User: The target is bacterial adenosylcobinamide kinase.

Target sequence: MKLITGGAYQGKAETALKLFGIRKEDIISGEDCEFEEVLTAKCIRDYHRLVSRLMDTGADPVEFTKRLCRENSSCILIMNEIGCGIVPMERKERVYRENVGRCGCIIAAESDEVVRVICGIAHFLKGEGK

Starting minibinder sequence: HHHHNEEEEEKEKLMLESALRDMRMVLAEKGLEEKGEEIYEEIKKKMEKKEKEMIESGEPDPEKYREHQRELYLEFEKLIKKQ

Advisor: All structures and binding outcomes here are computed predictions, not measurements.

User: Binder Lys11, in helix 1, rests against target Tyr9, while Gln83, in a loop, has no lasting target contact. Would you expect K11E with Q83L to help engagement?

Advisor: No, the pair should hinder it, so the start remains the reference, the best design so far. Neither new residue holds the target, and the pose shifts. Losing the Tyr9 contact may matter, but the swaps cannot be separated.

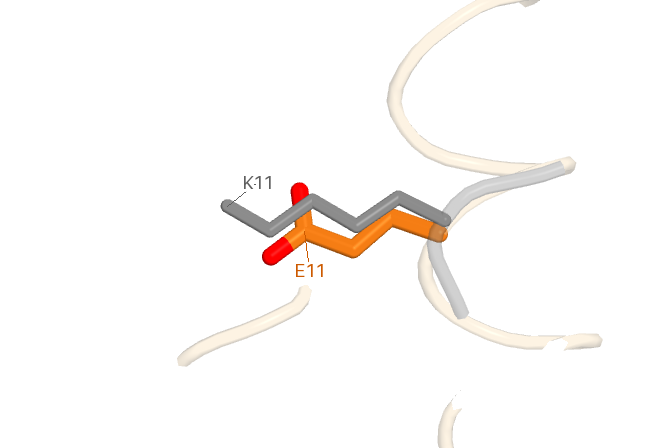
K11E is overlaid on the new pose, old side chain gray and new orange, with no target residue (blue in other close-ups) near enough to draw. Here and below, any dashes link polar atoms that lie close in one sampled model; the text follows the consensus of the predictions, so the two can differ.

User: Binder Ala19, in helix 1, grazes target Gln10, Ile118 and Cys119. Is A19M a gain or a loss?

Advisor: Seemingly a large loss, with no reliable pose predicted. Methionine probably needs more room than this spot offers.

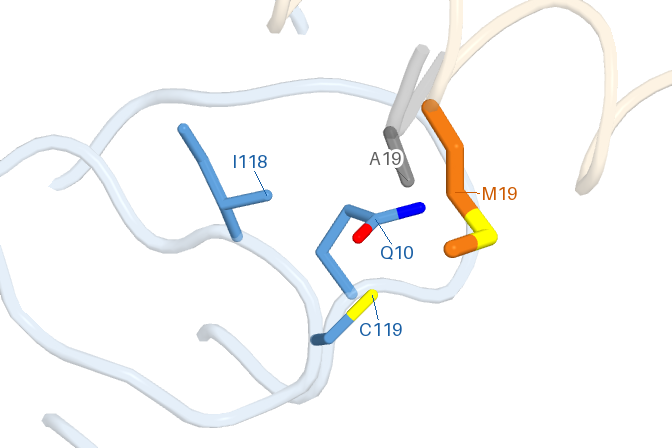
A19M is shown with target Gln10, Ile118 and Cys119.

User: Characterise the outcome of A19V at that same lightly touching position.

Advisor: Impaired binding is predicted. Valine sits against target Cys119, yet even this modest bulk may crowd the interface.

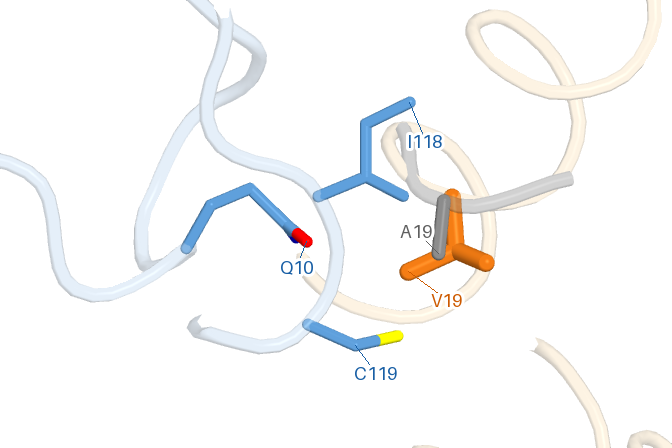
A19V is shown with target Gln10, Ile118 and Cys119.

User: Binder Glu29, in helix 1, forms a salt bridge with target Arg116. Would E29A help?

Advisor: No, it should hinder engagement greatly. No dependable pose emerges, plausibly because alanine cannot supply the anchoring charge pair.

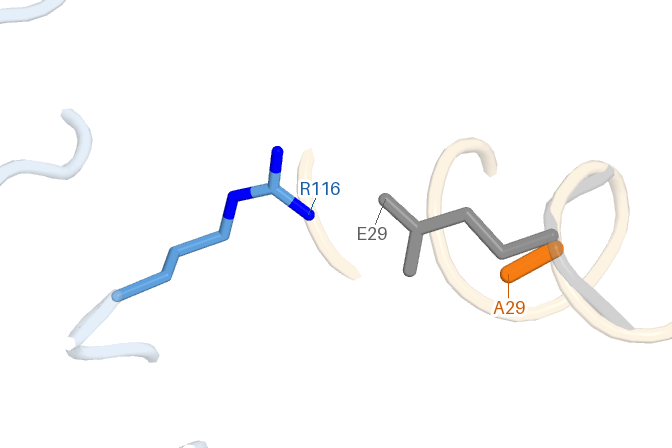
E29A is overlaid on the reference pose beside target Arg116.

User: Binder Ala19 skims target Gln10, Ile118 and Cys119, and its helix neighbour Arg21 pairs with target Glu81. Is A19E with R21N a gain or a loss?

Advisor: A large predicted loss, without a convincing pose. Crowding at position 19 would fit the methionine and valine mutants, though removing the salt bridge may contribute.

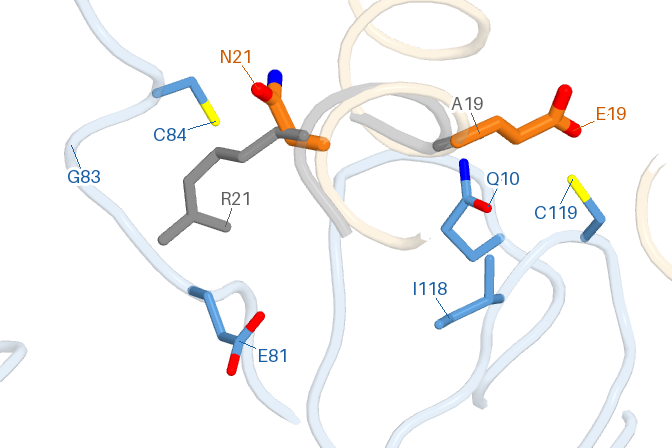
R21N and A19E are overlaid on the reference pose near target Gln10, Glu81, Ile118 and Cys119.

User: Binder Leu79, in helix 3, makes no regular target contact. Characterise L79K.

Advisor: Improved binding is predicted, and this mutant becomes the reference. Lys79 also stays off the target, but binder Arg66 now hydrogen-bonds to the backbone of target Tyr9 and leans on Gln10. The benefit seems indirect, perhaps because lysine better suits that part of the helix.

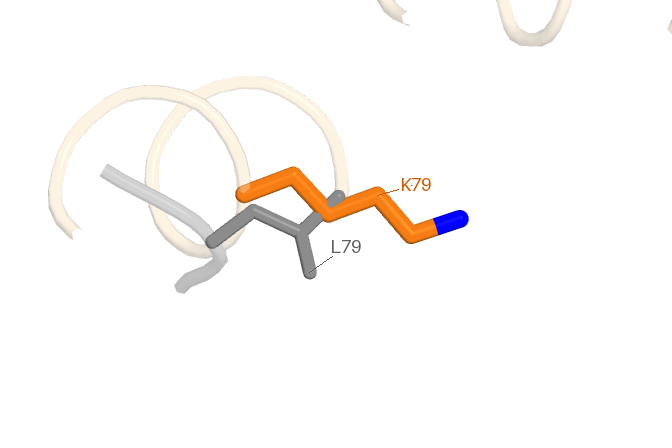
L79K is shown with no target residue close enough to draw.

User: Binder Leu14, in helix 1, lies against target Tyr9. Binder Arg70, in helix 3, touches target Ile121 and hydrogen-bonds to the Gly120 backbone. Would L14G with R70E help?

Advisor: No, engagement should suffer badly, and the pose becomes uncertain. Glycine removes a packing side chain and can loosen a helix, while glutamate reverses a charge. Either could be responsible.

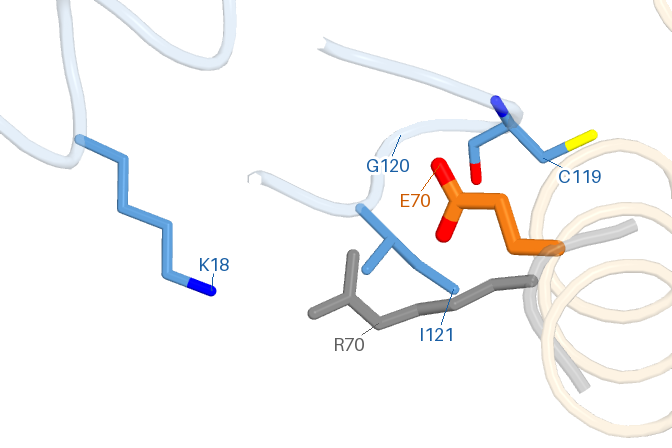
R70E is overlaid on the reference pose near target Lys18, Cys119, Gly120 and Ile121.

User: Binder Met15, in helix 1, also nestles against target Tyr9. Is M15I a gain or a loss?

Advisor: A predicted loss. Isoleucine only brushes target Tyr9 and Gln10, and binder Arg66 loses its packing against Gln10. A shorter, branched side chain probably lacks methionine's reach.

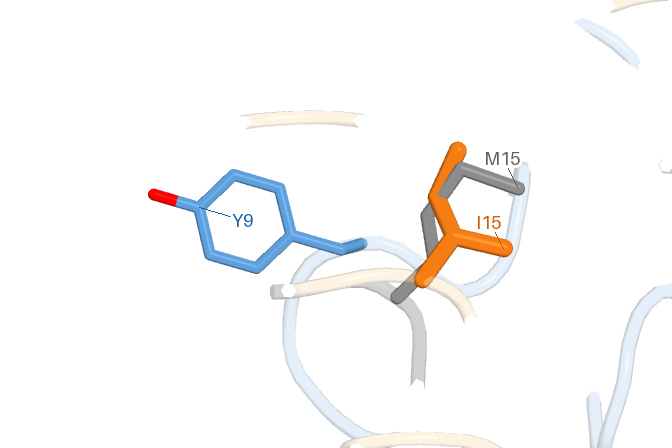
M15I is shown with target Tyr9.

User: In the current reference, binder Lys11 has no persistent target contact. Characterise K11Q.

Advisor: Essentially unchanged binding is predicted, so Lys11 stays. Glutamine just grazes target Tyr9, apparently adding little.

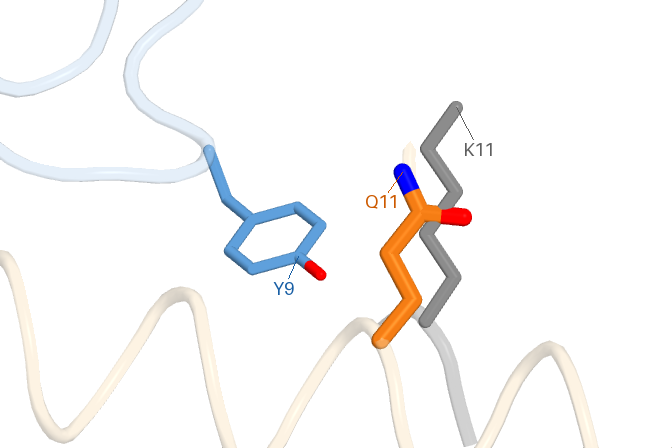
K11Q is shown with target Tyr9.

User: Binder Asp22, in helix 1, meets target Ile118, while Glu71, in helix 3, has no stable target contact. Would D22S with E71K help?

Advisor: Yes, it should help greatly, and both swaps join L79K in the reference. Ser22 keeps the Ile118 contact, Lys71 stays clear, and binder Met25 gains packing against target Glu81, although binder Arg70 loses its backbone hydrogen bond. Asp22 lies near Glu81 in the starting design, so relief of charge repulsion is plausible, but neither swap can be credited alone.

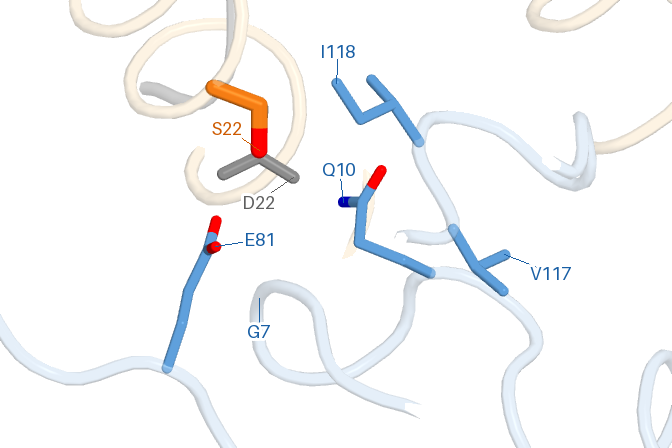
D22S is shown with target Gly7, Gln10, Glu81, Val117 and Ile118.

User: Binder Glu29 still pairs with target Arg116. Is E29D a gain or a loss?

Advisor: A large predicted loss. The salt bridge survives, but binder Met25 and Arg66 lose their packing against target Glu81 and Gln10, respectively. The shorter acid may keep its partner at the expense of fit elsewhere.

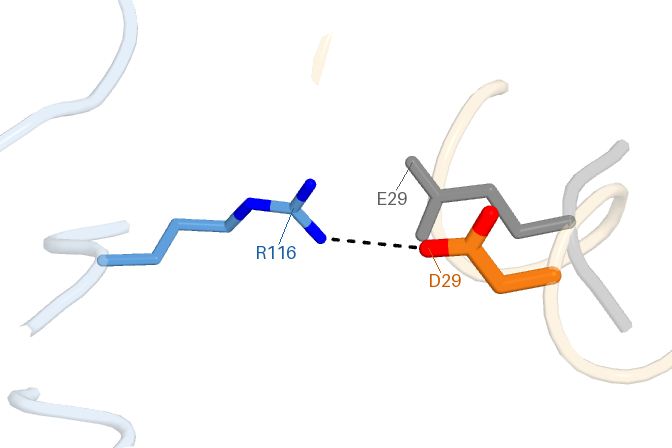
E29D is shown with target Arg116.

User: Binder Ser18, in helix 1, hydrogen-bonds to target Gln10 and the Ala8 backbone. Characterise S18L.

Advisor: Severely impaired binding is predicted, with no trustworthy pose. Leucine lacks the hydroxyl and is probably too bulky beside this target loop.

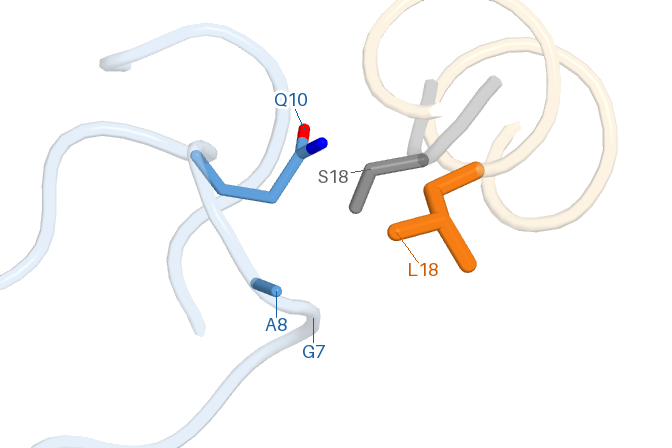
S18L is shown with target Gly7, Ala8 and Gln10.

User: Binder Met25 rests on target Glu81 and Cys84, and binder Glu29 pairs with target Arg116. Would M25Q with E29D help?

Advisor: No, it should hinder engagement. Gln25 merely brushes Arg116, while Asp29 keeps the bridge. The setback is smaller than with E29D alone, so glutamine may partly compensate.

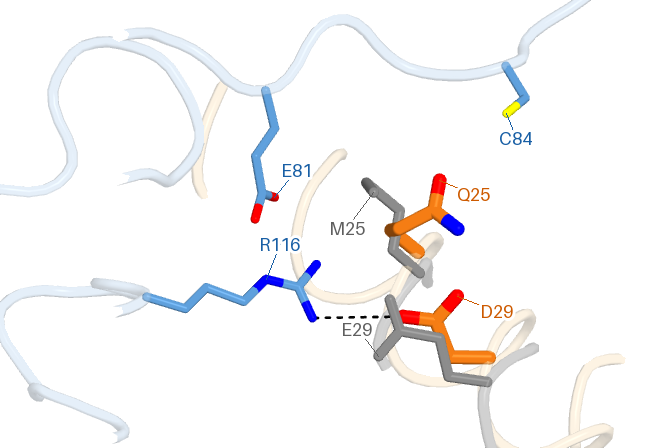
M25Q and E29D are shown with target Glu81, Cys84 and Arg116.

User: Binder Leu14 contacts target Tyr9, and binder Lys71 has no regular target partner. Is L14E with K71E a gain or a loss?

Advisor: A large predicted loss. Glu14 still meets Tyr9 and Glu71 stays clear, but binder Arg66 slips off target Gln10. An acid may suit the aromatic ring poorly, though undoing E71K could also matter.

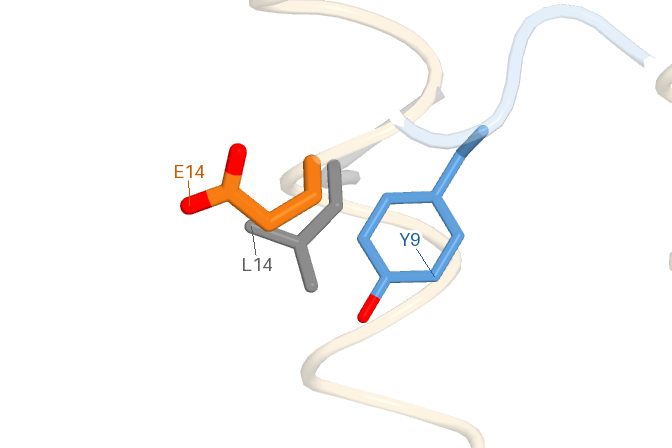
L14E is shown with target Tyr9.

User: Binder Arg66, in helix 3, hydrogen-bonds to the backbone of target Tyr9 and lies along Gln10. Characterise R66V.

Advisor: Strongly impaired binding is predicted. Valine loses both contacts, presumably because it is short and its side chain cannot hydrogen-bond. Binder Met15 and Ser18 rearrange their contacts with that loop, and binder Gln69 leaves target Cys119.

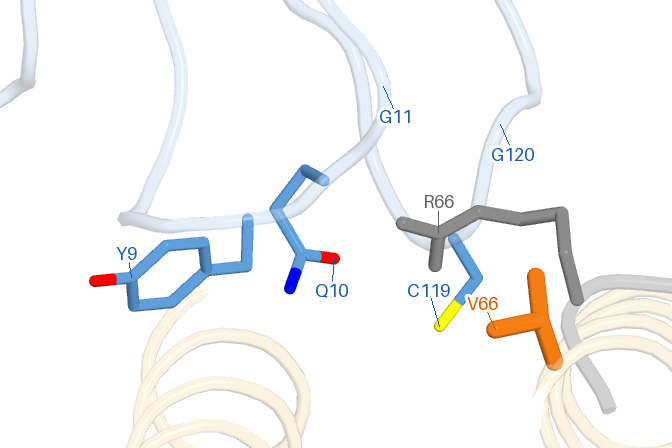
R66V is shown with target Tyr9, Gln10, Gly11, Cys119 and Gly120.

User: Binder Ser18 hydrogen-bonds to target Ala8 and Gln10, and binder Glu29 bridges to target Arg116. Would S18D with E29R help?

Advisor: No, it should hinder engagement severely. Asp18 touches Ala8 without those hydrogen bonds, and Arg29 puts positive charge beside Arg116. Both changes look unfavourable, but their shares are unknown.

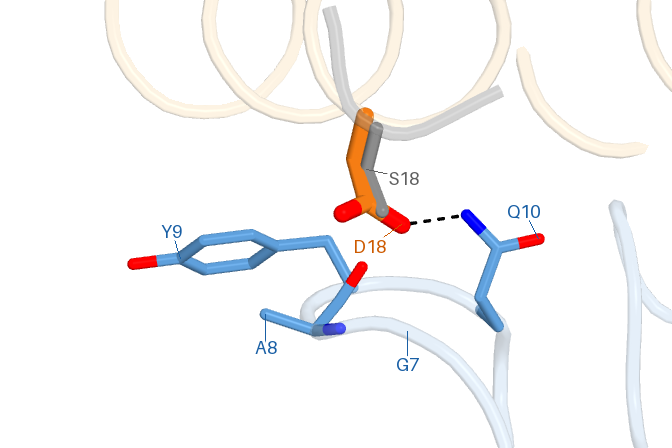
S18D is shown with target Gly7, Ala8, Tyr9 and Gln10.

User: Binder Arg21 now only skims target Cys84. Is R21K a gain or a loss?

Advisor: Seemingly neither; the prediction is a wash, and Arg21 stays. Lysine keeps the charge and faintly touches target Gly83, suggesting a peripheral position.

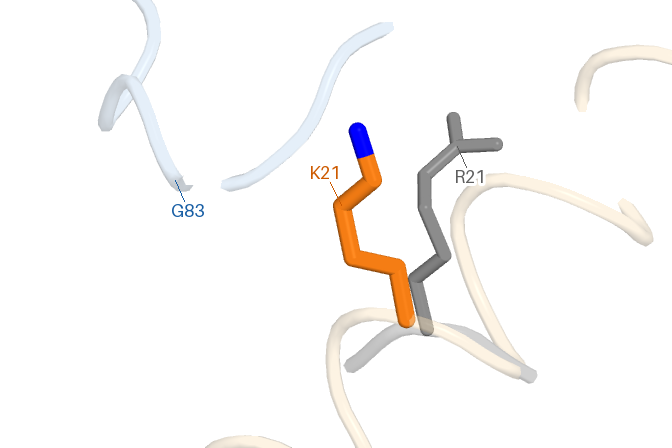
R21K is shown with target Gly83.

User: Binder Met25 sits against target Glu81 and Cys84. Characterise M25E.

Advisor: Roughly unchanged binding is predicted, so Met25 stays. Glu25 forms a salt bridge with target Arg116 but approaches the like-charged Glu81, and these effects may cancel. Binder Ser18 and Ser22 also gain hydrogen bonds to target Gln10.

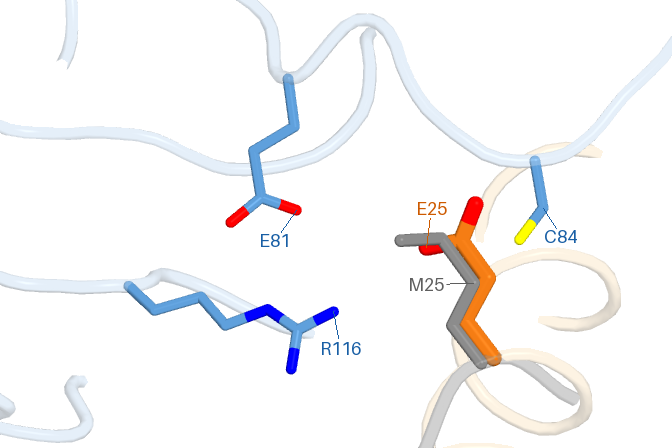
M25E is shown with target Glu81, Cys84 and Arg116.

User: Binder Leu14 touches target Tyr9, and binder Arg66 engages target Tyr9 and Gln10. Would L14F with R66L help?

Advisor: No, it should hinder engagement. Phe14 keeps the Tyr9 contact, and Leu66 fits against target Gln10 and Cys119 but lacks arginine's hydrogen bond. That missing bond would also fit the valine result, though Phe14's role is unresolved.

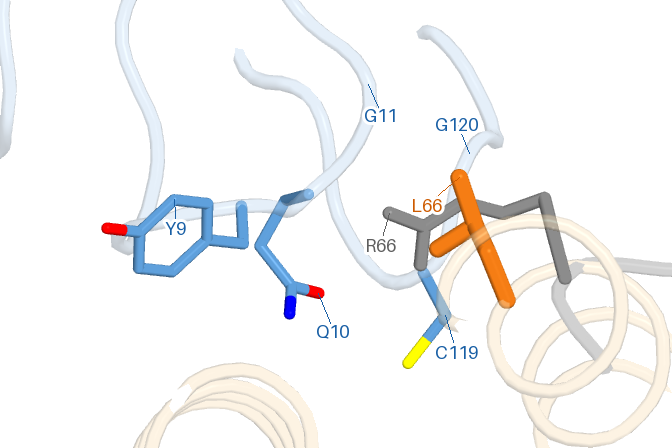
R66L is shown with target Tyr9, Gln10, Gly11, Cys119 and Gly120.

User: Which design is best overall?

Advisor: The reference carrying D22S, E71K and L79K is predicted to bind far better than the start, with a confidently modelled interface.

Final sequence: HHHHNEEEEEKEKLMLESALRSMRMVLAEKGLEEKGEEIYEEIKKKMEKKEKEMIESGEPDPEKYREHQRKLYLEFEKKIKKQ

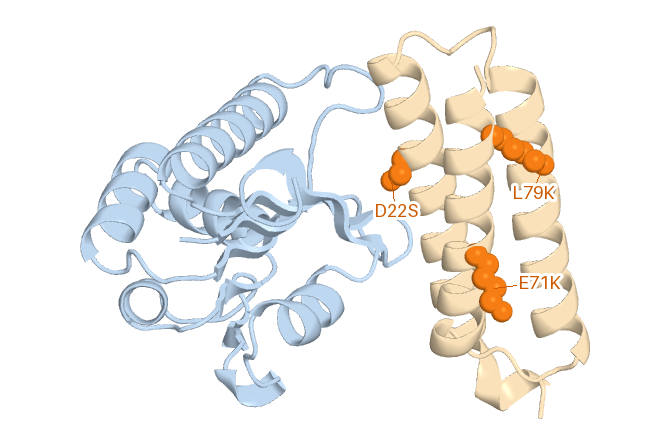
The final complex shows the target in pale blue, the binder in pale orange and the changed side chains as orange spheres.

User: What does this target want from a binder?

Advisor: On binder helix 1, the predictions favor hydrophobic Leu14 and Met15 against target Tyr9, a small hydrogen-bonding Ser18 beside target Ala8 and Gln10, and a tiny Ala19. Further along, they favor the full reach of Glu29 toward target Arg116. Binder Met25 covers target Glu81 and Cys84, though glutamate does about as well. Small, neutral Ser22 against target Ile118 is favored together with binder Lys71.

On helix 3, they favor the long, hydrogen-bonding Arg66 at target Tyr9 and Gln10, plus Lys79 outside the interface. Binder Gln69, Arg70, Tyr73 and Leu74 cover the target patch of Ile118, Cys119 and Ile121, although no mutant isolates their roles.

The predictions argue against enlarging binder positions 18 or 19, putting isoleucine at 15, shortening or removing the acid at 29, and replacing Arg66 with a short hydrophobic residue.